# A minibinder against a Paramecium autophagy-related protein

The target is an autophagy-related protein from Paramecium, possibly a single domain of it.

Target sequence: MNSQALEATKTQSVKDYKAQHKLEDRKKRVQQYKEKYPEMTPMVVQKHPKAKIMSLTRPQFLVNQTVKFSEFKNQIRTKLQLSPQQTLFFYCGNNIISDDISLQELYNKYKDREDEFLYLNYSDCEVFGNQID

Starting binder, 67 residues: MKIIIDFKKYKNSKEFLKEIKKKSGGKLKGYEPIIMQLSDDEDDFPKFLIFLDKKGNLIYEIELKSN

This is the structural model for those sequences.
């Protein structure tokens, strides 16, 4: 009873994009994007594994560094067809991201140390902020 | 707006964006895409190009399609 429940919880921490794409391919993609689009921030944006909200079918984005994070968040809300009453939260790993941060600050603080993508998860529920792994 | 383009014909972004601007009929003159949502499937070319105004409002969203 006990060990199988713990294993299911453990396996939920793996990110889908990294599971689908080898590190060397992810590194190559980021470097190519930086060469072609030096003004753009490379991102992977996916539903939080535990959230019950629509998944994005295409998780990769290049976002101009002049775009505010709040503006990017609004475009994600549009793609998810959210009503004004529905709240959307963004996470980098275990950290909830406030609307006040600039995209440059967000990227410099949270870009992946190995491939340099910025990985974001979104959720309709804030209760996941301390339990994301 | 929907623009039909053969992703595989264009191997660099400059030629790709030039063709998109041409097919837009002048609507995109003077604009650069602010947000690109990429295709995972093949050559990582944009699937959607999103243009915002200075206030952050959507002004154009261009869906790119293959022939």
């Amino acid at each position: 009873m006990n060990s199988q429940a713990l294993e299911a919880t453990k396996t939920q921490s793996v990110k889908d994009y990294k599971a689908q794409h080898k590190l060397e391919d992810r590194k190559k993609r980021v470097q190519q994007y930086k060469e072609k689009y030096p003004e753009m921030t490379p991102m992977v944006v996916q539903k939080h594994p535990k959230a019950k909200i629509m998944s994005l079918t295409r998780p990769q984005f290049l976002v101009n560094q002049t775009v505010k994070f709040s503006e990017f968040k609004n475009q994600i809300r549009t793609k998810l067809q959210l009503s004004p009453q529905q709240t959307l939260f963004f996470y980098c790993g275990n950290n909830i991201i406030s609307d006040d941060i600039s995209l440059q600050e967000l990227y410099n603080k949270y870009k992946d140390r190995e491939d340099e993508f910025l990985y974001l998860n979104y959720s309709d529920c804030e209760v996941f902020g301390n339990q994301i792994d | 707006m929907k623009i039909i383009i053969d992703f595989k014909k264009y191997k660099n972004s400059k030629e790709f964006l030039k063709e998109i601007k041409k097919k837009s009929g002048g609507k995109l003159k003077g604009y650069e895409p602010i947000i690109m949502q990429l295709s995972d499937d093949e050559d990582d070319f944009p699937k959607f190009l999103i243009f915002l105004d200075k206030k952050g409002n959507l002004i154009y969203e261009i869906e790119l399609k293959s022939n």

The site centres on a target strand running from Q60 to N64. Y33, Y37 and M40 lie to one side of it, with R29 nearby; V67 and a helix bearing F72, Q75 and K79 lie to the other. The binder's second strand pairs with the target strand through backbone hydrogen bonds from I34, M36 and L38.

Every structure here, and every verdict on whether binding rises, falls or holds, is computed rather than measured. Each mutant is compared with its parent, the best design so far.

## The flanks of the paired strand

The first mutant combines F48Y and L52M, and its predicted affinity falls below the parent's. Binder M52 keeps leucine's contact with target Q75 and adds V67, while position 48 trades a glancing touch of target K79 for one of R58. These contacts do not explain the decline. The starting design remains the parent.

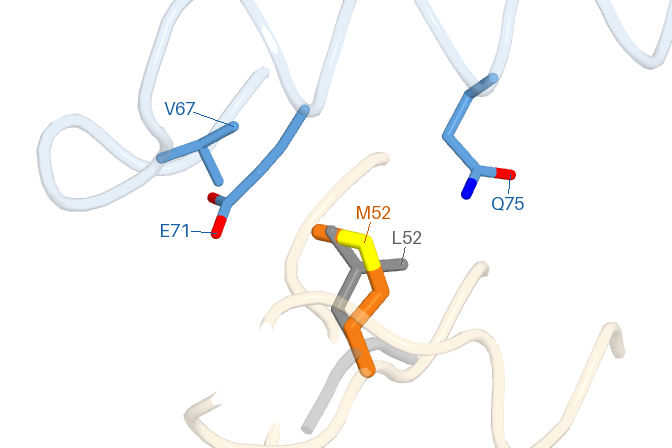
L52M beside target V67, E71 and Q75, with the old side chain gray, the new one orange and target residues blue. Throughout, dashed lines are the polar contacts of just the one model drawn; the text follows the consensus of the predictions, so the two can differ.

With I34V and I50G in place, the binder appears to underperform the parent. Valine preserves the backbone bond to target N64, but glycine gives up the packing against target Q75, and binder I35 loses target F72. Removing a side chain may loosen this flank, although neither substitution is tested alone.

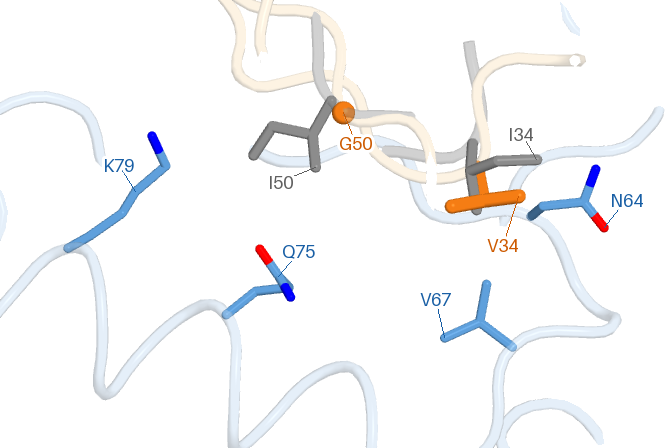
I34V and I50G, with target N64, V67, Q75 and K79.

The D44I, F48W form is predicted to grip the target less tightly. Isoleucine lies against target R29, Q32 and Y33 but cannot keep aspartate's salt bridge to R29; tryptophan reaches target L6. The lost charge pair is a possible cost, though the bulk at 48 could equally be responsible.

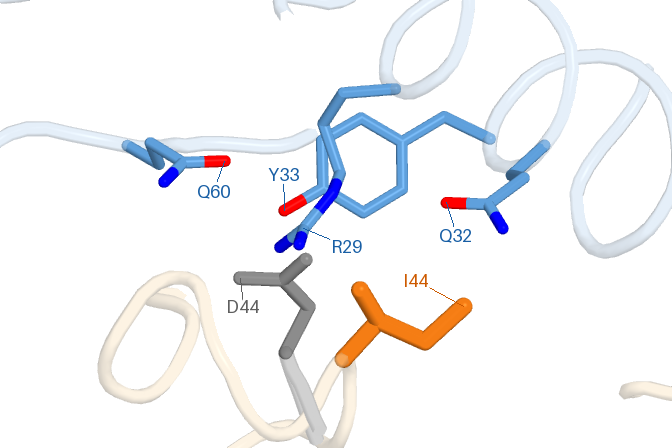
D44I among target R29, Q32, Y33 and Q60.

## The paired strand and the loop beyond it

M36P lowers predicted affinity sharply, and no reliable bound arrangement emerges. In the parent, methionine rests against target Y37, M40 and L62, and its backbone bonds to L62. Proline has no amide hydrogen and fits poorly within a strand, so it probably disrupts the pairing itself.

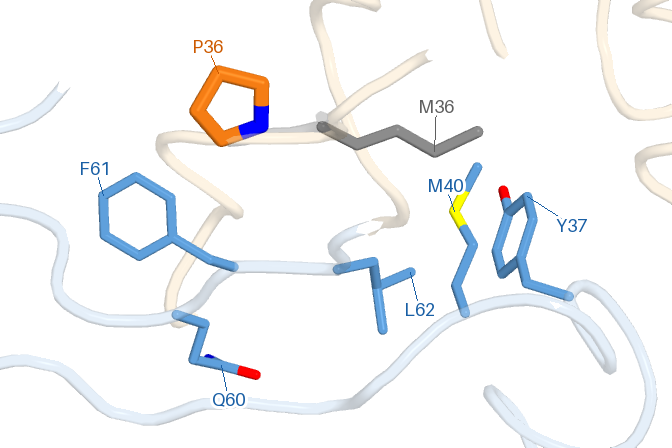
M36P, with target Y37, M40, Q60, F61 and L62.

Carrying L38V and D40R, the binder is expected to bind more weakly than the parent. The shorter valine retains the backbone bond to target Q60 but no longer reaches Y33. Arginine hydrogen-bonds to target H21, yet brings its positive charge close to target R29. Either thinner packing or repulsion could outweigh the new bond.

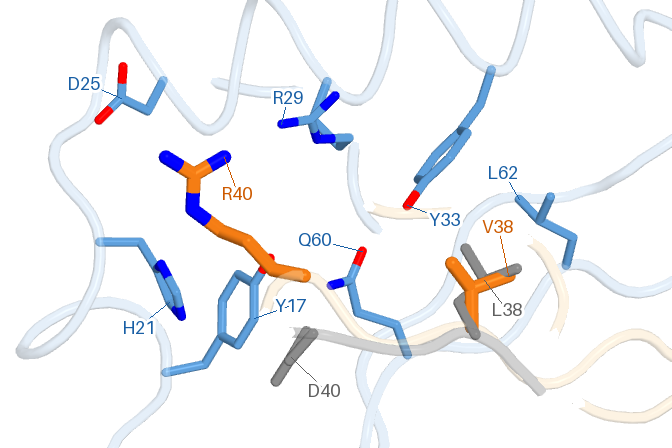
L38V and D40R near target Y17, H21, D25, R29, Y33, Q60 and L62.

The L38S, D44Y mutant also has a weaker modelled hold. Serine only grazes the target, surrendering leucine's packing and the backbone bond to Q60. Tyrosine settles against target Q32, Y33 and K36 without the salt bridge to R29. Binder Q37 also loses target K79, and binder I35 loses F72, suggesting a disturbance that spreads along the strand.

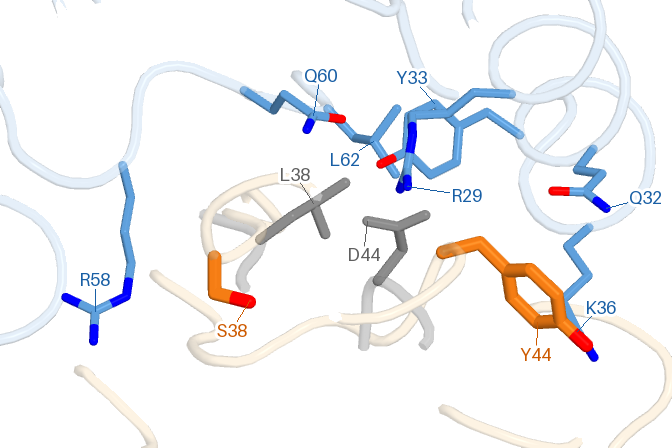
D44Y and L38S, with target R29, Q32, Y33, K36, R58, Q60 and L62.

L38E with K54R brings a large drop in predicted affinity and leaves the complex without a dependable model. Binder K54 has no lasting target contact in the parent, and arginine conserves its charge. Glutamate is the likelier cause, since it puts a carboxylate where leucine nestles against target Y33 and L62.

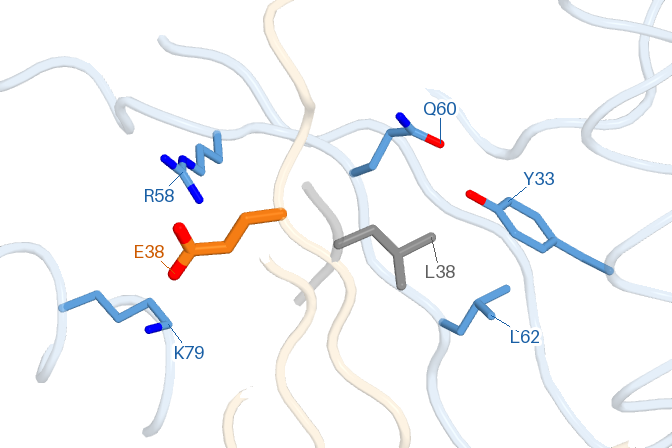
L38E near target Y33, R58, Q60, L62 and K79.

With D44P in place, the binder appears to outbind the parent. Proline keeps contact with target R29 but gives up both the salt bridge and the packing on Y33. Meanwhile, the backbone of binder E42 bonds to R29, and binder F16 meets target Y37. The salt bridge is thus dispensable in the model, and proline may help by fixing the loop in a favorable shape. This mutant becomes the parent.

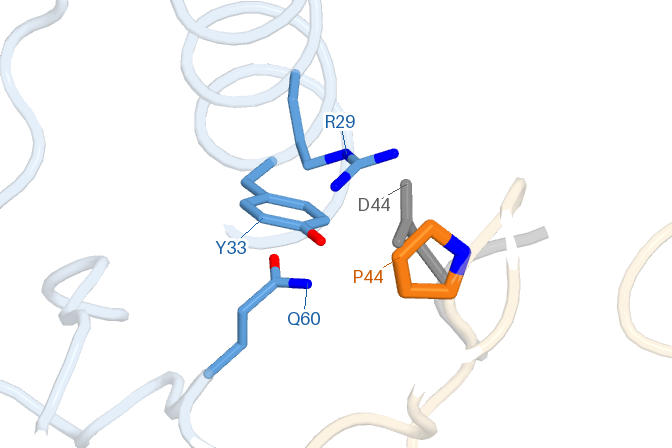
D44P beside target R29, Y33 and Q60.

The L38V, L58Y form is predicted to hold the target less firmly than this new parent. Here valine retains all of leucine's partners, and tyrosine turns a slight touch of target Q75 into packing. The contacts offer no clear reason for the loss, though both mutants containing V38 fare worse than their parents.

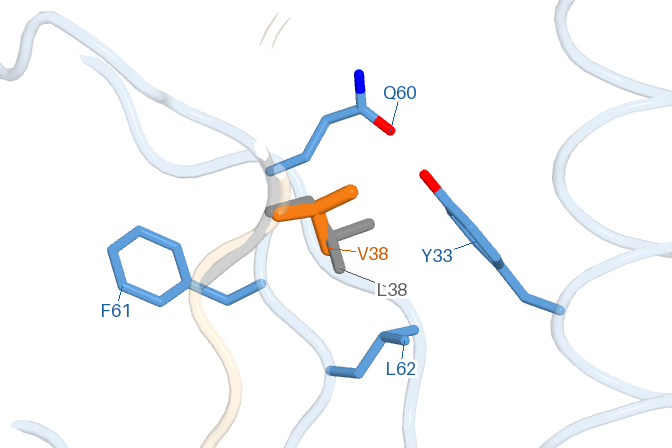
L38V, with target Y33, Q60, F61 and L62.

L38M leaves computed affinity about level. Methionine keeps leucine's packing on target Y33, Q60 and L62 and the backbone bond to Q60, and extends to target Y37. A flexible nonpolar chain seems an adequate replacement, but the parent stays unchanged.

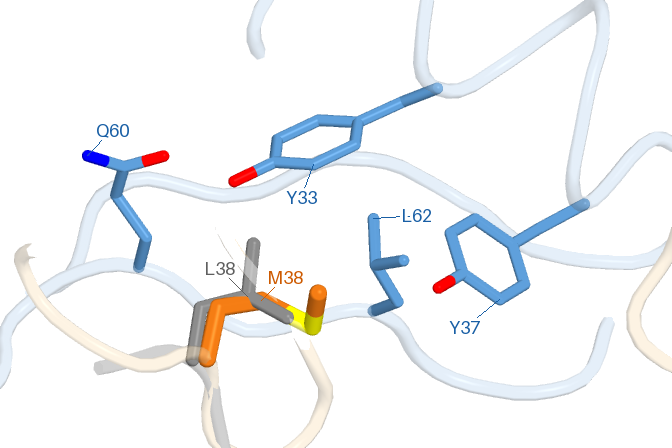
L38M among target Y33, Y37, Q60 and L62.

## The two faces of the strand

With I35P and F48M, the binder appears to fall far short of the parent, and its placement on the target becomes uncertain. The parent's I35 sits against target V63, F72 and Q75, and its F48 against target R58. Proline plausibly distorts the strand while removing a well-placed side chain, though M48 may contribute.

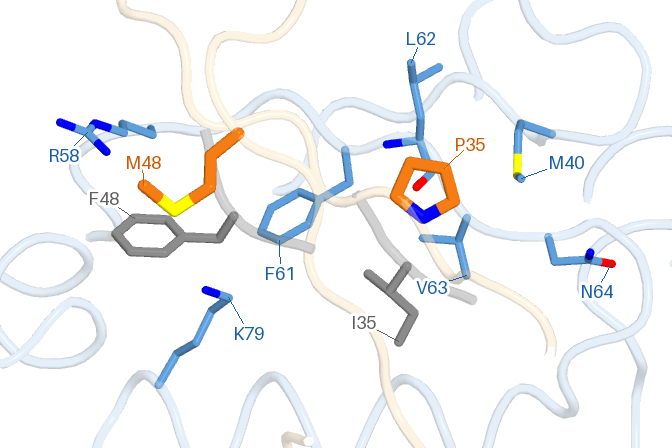
I35P and F48M, with target M40, R58, F61, L62, V63, N64 and K79.

The M36F form is expected to grip about as tightly as the parent. Phenylalanine takes over methionine's contacts with target Y37, M40 and L62 and preserves the backbone bond, while binder F16 loses Y37. The position apparently has room for a ring, but the substitution is not carried forward.

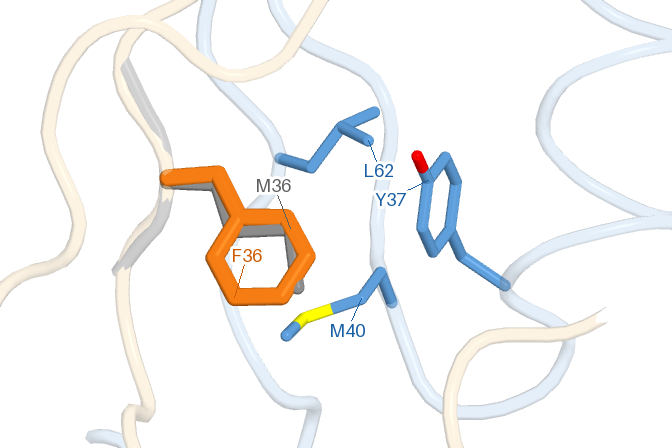
M36F beside target Y37, M40 and L62.

D40F together with P46V cuts predicted affinity steeply. Phenylalanine finds target Y17 and Q60, whereas aspartate only skims T57 and R58; valine, like proline, merely brushes target Y37. Elsewhere, binder F16 parts from target Y37, I35 from target F72, and E42 from target R29. The altered loop may gain its local contact by unsettling the wider interface.

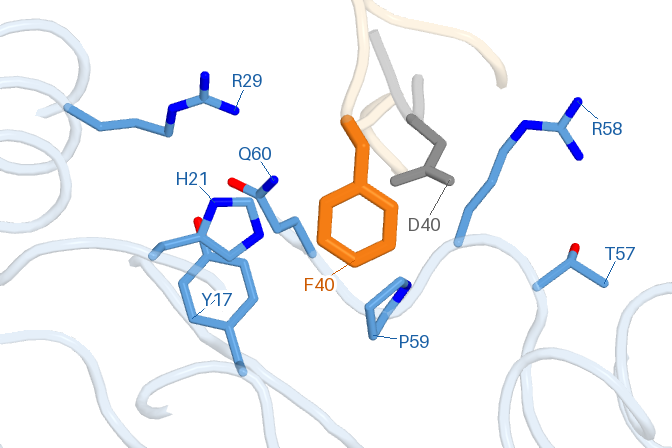
D40F near target Y17, H21, R29, T57, R58, P59 and Q60.

With I35K, the binder is predicted to bind far more weakly, and no convincing complex forms. Lysine brings a charge to the nonpolar patch that isoleucine covers at target V63 and F72, not far from the positive target K79. The cost of burying that charge is a likely explanation.

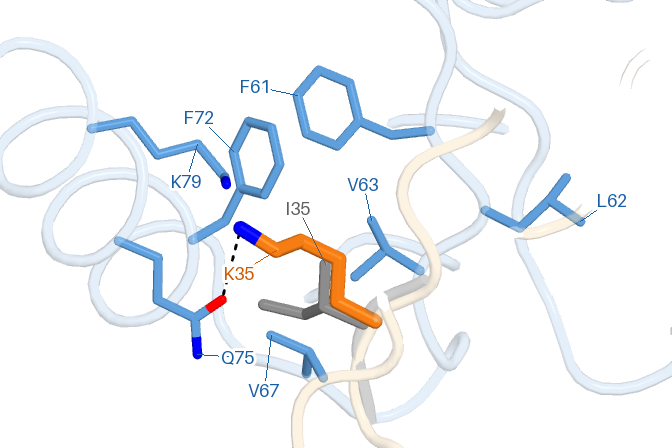
I35K, with target F61, L62, V63, V67, F72, Q75 and K79.

The I35L, L38Y form has a much weaker modelled grip. Leucine keeps target V63 and F72 but exchanges Q75 for F61, and binder L52 loses Q75 too. Tyrosine retains the backbone bond to target Q60 without packing against it, and binder K47 approaches the like-charged target R58. Shape seems to matter as well as hydrophobicity, although the two substitutions cannot be separated.

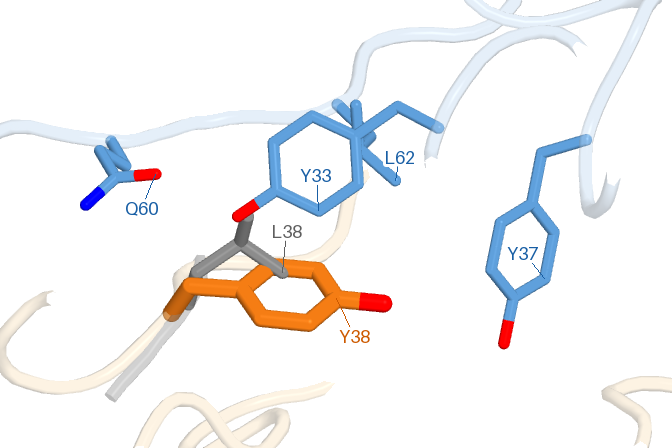
L38Y among target Y33, Y37, Q60 and L62.

## Around target Y37

N12L with F16V decreases predicted affinity. Neither new side chain keeps a steady target contact. Asparagine has only a marginal one to lose, with target K36, but phenylalanine leans on target Y37, which binder S13 now also leaves. Binder Y10 moves against Y37, apparently without making up for the smaller residue at 16.

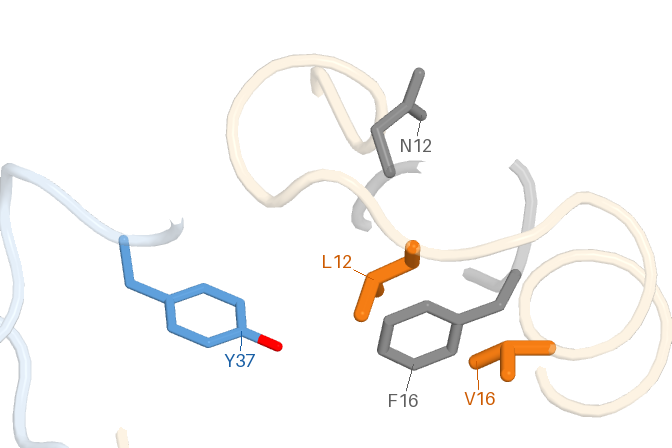
F16V and N12L near target Y37, with the old binder laid onto the new pose.

With F16W and L38M in place, the binder appears to outperform the parent. Tryptophan offers target Y37 a broader ring, and methionine keeps leucine's contacts. Binder P44 shifts from target R29 to Y33 and K36, and its backbone bonds to Y37. Since L38M alone is about neutral on the same parent, W16 is the likelier source of the gain, perhaps in concert with M38. Both substitutions pass into the new parent.

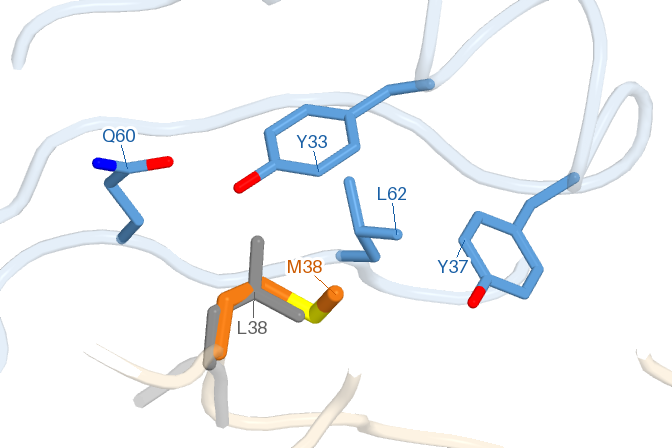
L38M in the F16W mutant, with target Y33, Y37, Q60 and L62.

The M36W, E61D form is predicted to grip more tightly than that parent. Tryptophan keeps the contacts with target Y37, M40 and L62, and the shorter aspartate still pairs with target K79. Binder I35 now reaches target V67, M38 reaches target F61, and L58 packs against target Q75. The interface seems to seat more closely, though neither substitution can be credited alone. This mutant becomes the parent.

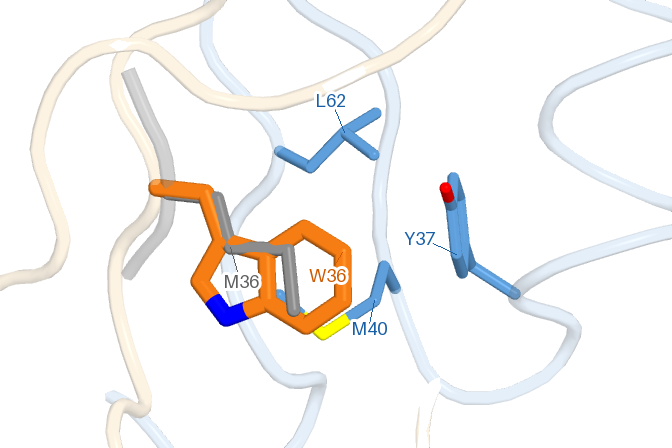
M36W beside target Y37, M40 and L62.

W36M with F48V reduces computed affinity, so the parent stands. Methionine has the same partners as tryptophan, and position 48 has only fleeting target contacts before and after. However, binder I35 loses target V67, M38 loses target F61, and P44 slips from target K36 toward R29. This partial reversal fits a role for tryptophan's bulk, but the smaller residue at 48 may also matter.

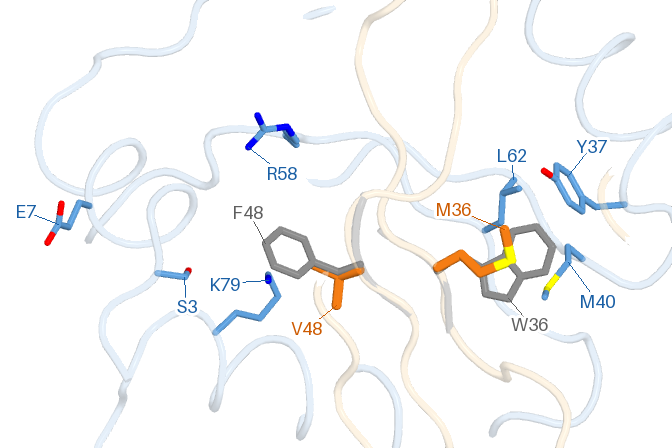
W36M and F48V, with target S3, E7, Y37, M40, R58, L62 and K79.

## What the target asks of a binder

The best design carries F16W, M36W, L38M, D44P and E61D. Its interface is modelled with confidence, and it is predicted to bind far better than the starting design.

Final sequence: MKIIIDFKKYKNSKEWLKEIKKKSGGKLKGYEPIIWQMSDDEDPFPKFLIFLDKKGNLIYDIELKSN

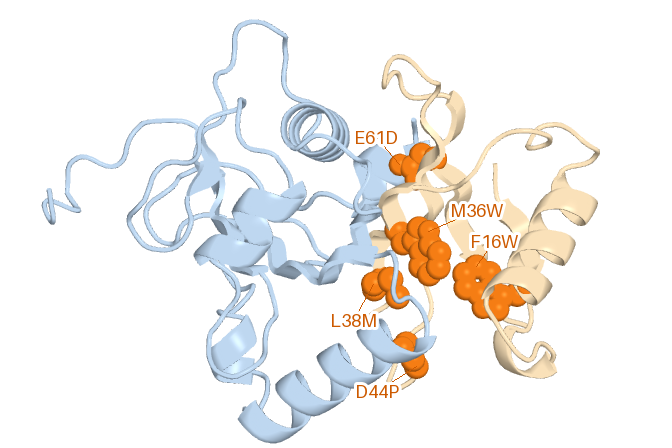
The whole final complex, with the target pale blue, the binder pale orange and side chains that differ from the start as orange spheres.

The predictions favor an unbroken strand whose backbone at binder positions 34, 36 and 38 pairs with target N64, L62 and Q60. On one face, position 36 suits a large nonpolar side chain, tryptophan in the best design, against target Y37, M40 and L62. Position 38 suits leucine or methionine against target Y33 and L62, and an aromatic at 16, preferably tryptophan, adds cover for Y37. In the adjoining loop, proline at 44 is preferred to a salt-bridging aspartate.

On the other face, the models favor isoleucine at 35 over target V63 and F72, with nonpolar side chains at 50 and 52 against target Q75. Binder Q37 and an acid at 61 provide polar partners for target K79, though neither is tested by removal.

The predictions argue against proline within the paired strand and against charge at 35 or 38. More tentatively, because the evidence comes from paired substitutions, they disfavor valine, serine or tyrosine at 38, leucine at 35, bulky residues at 40 and the replacement of F48. New contacts at the margins are a poor guide by themselves: several mutants gain them and are still predicted to bind more weakly.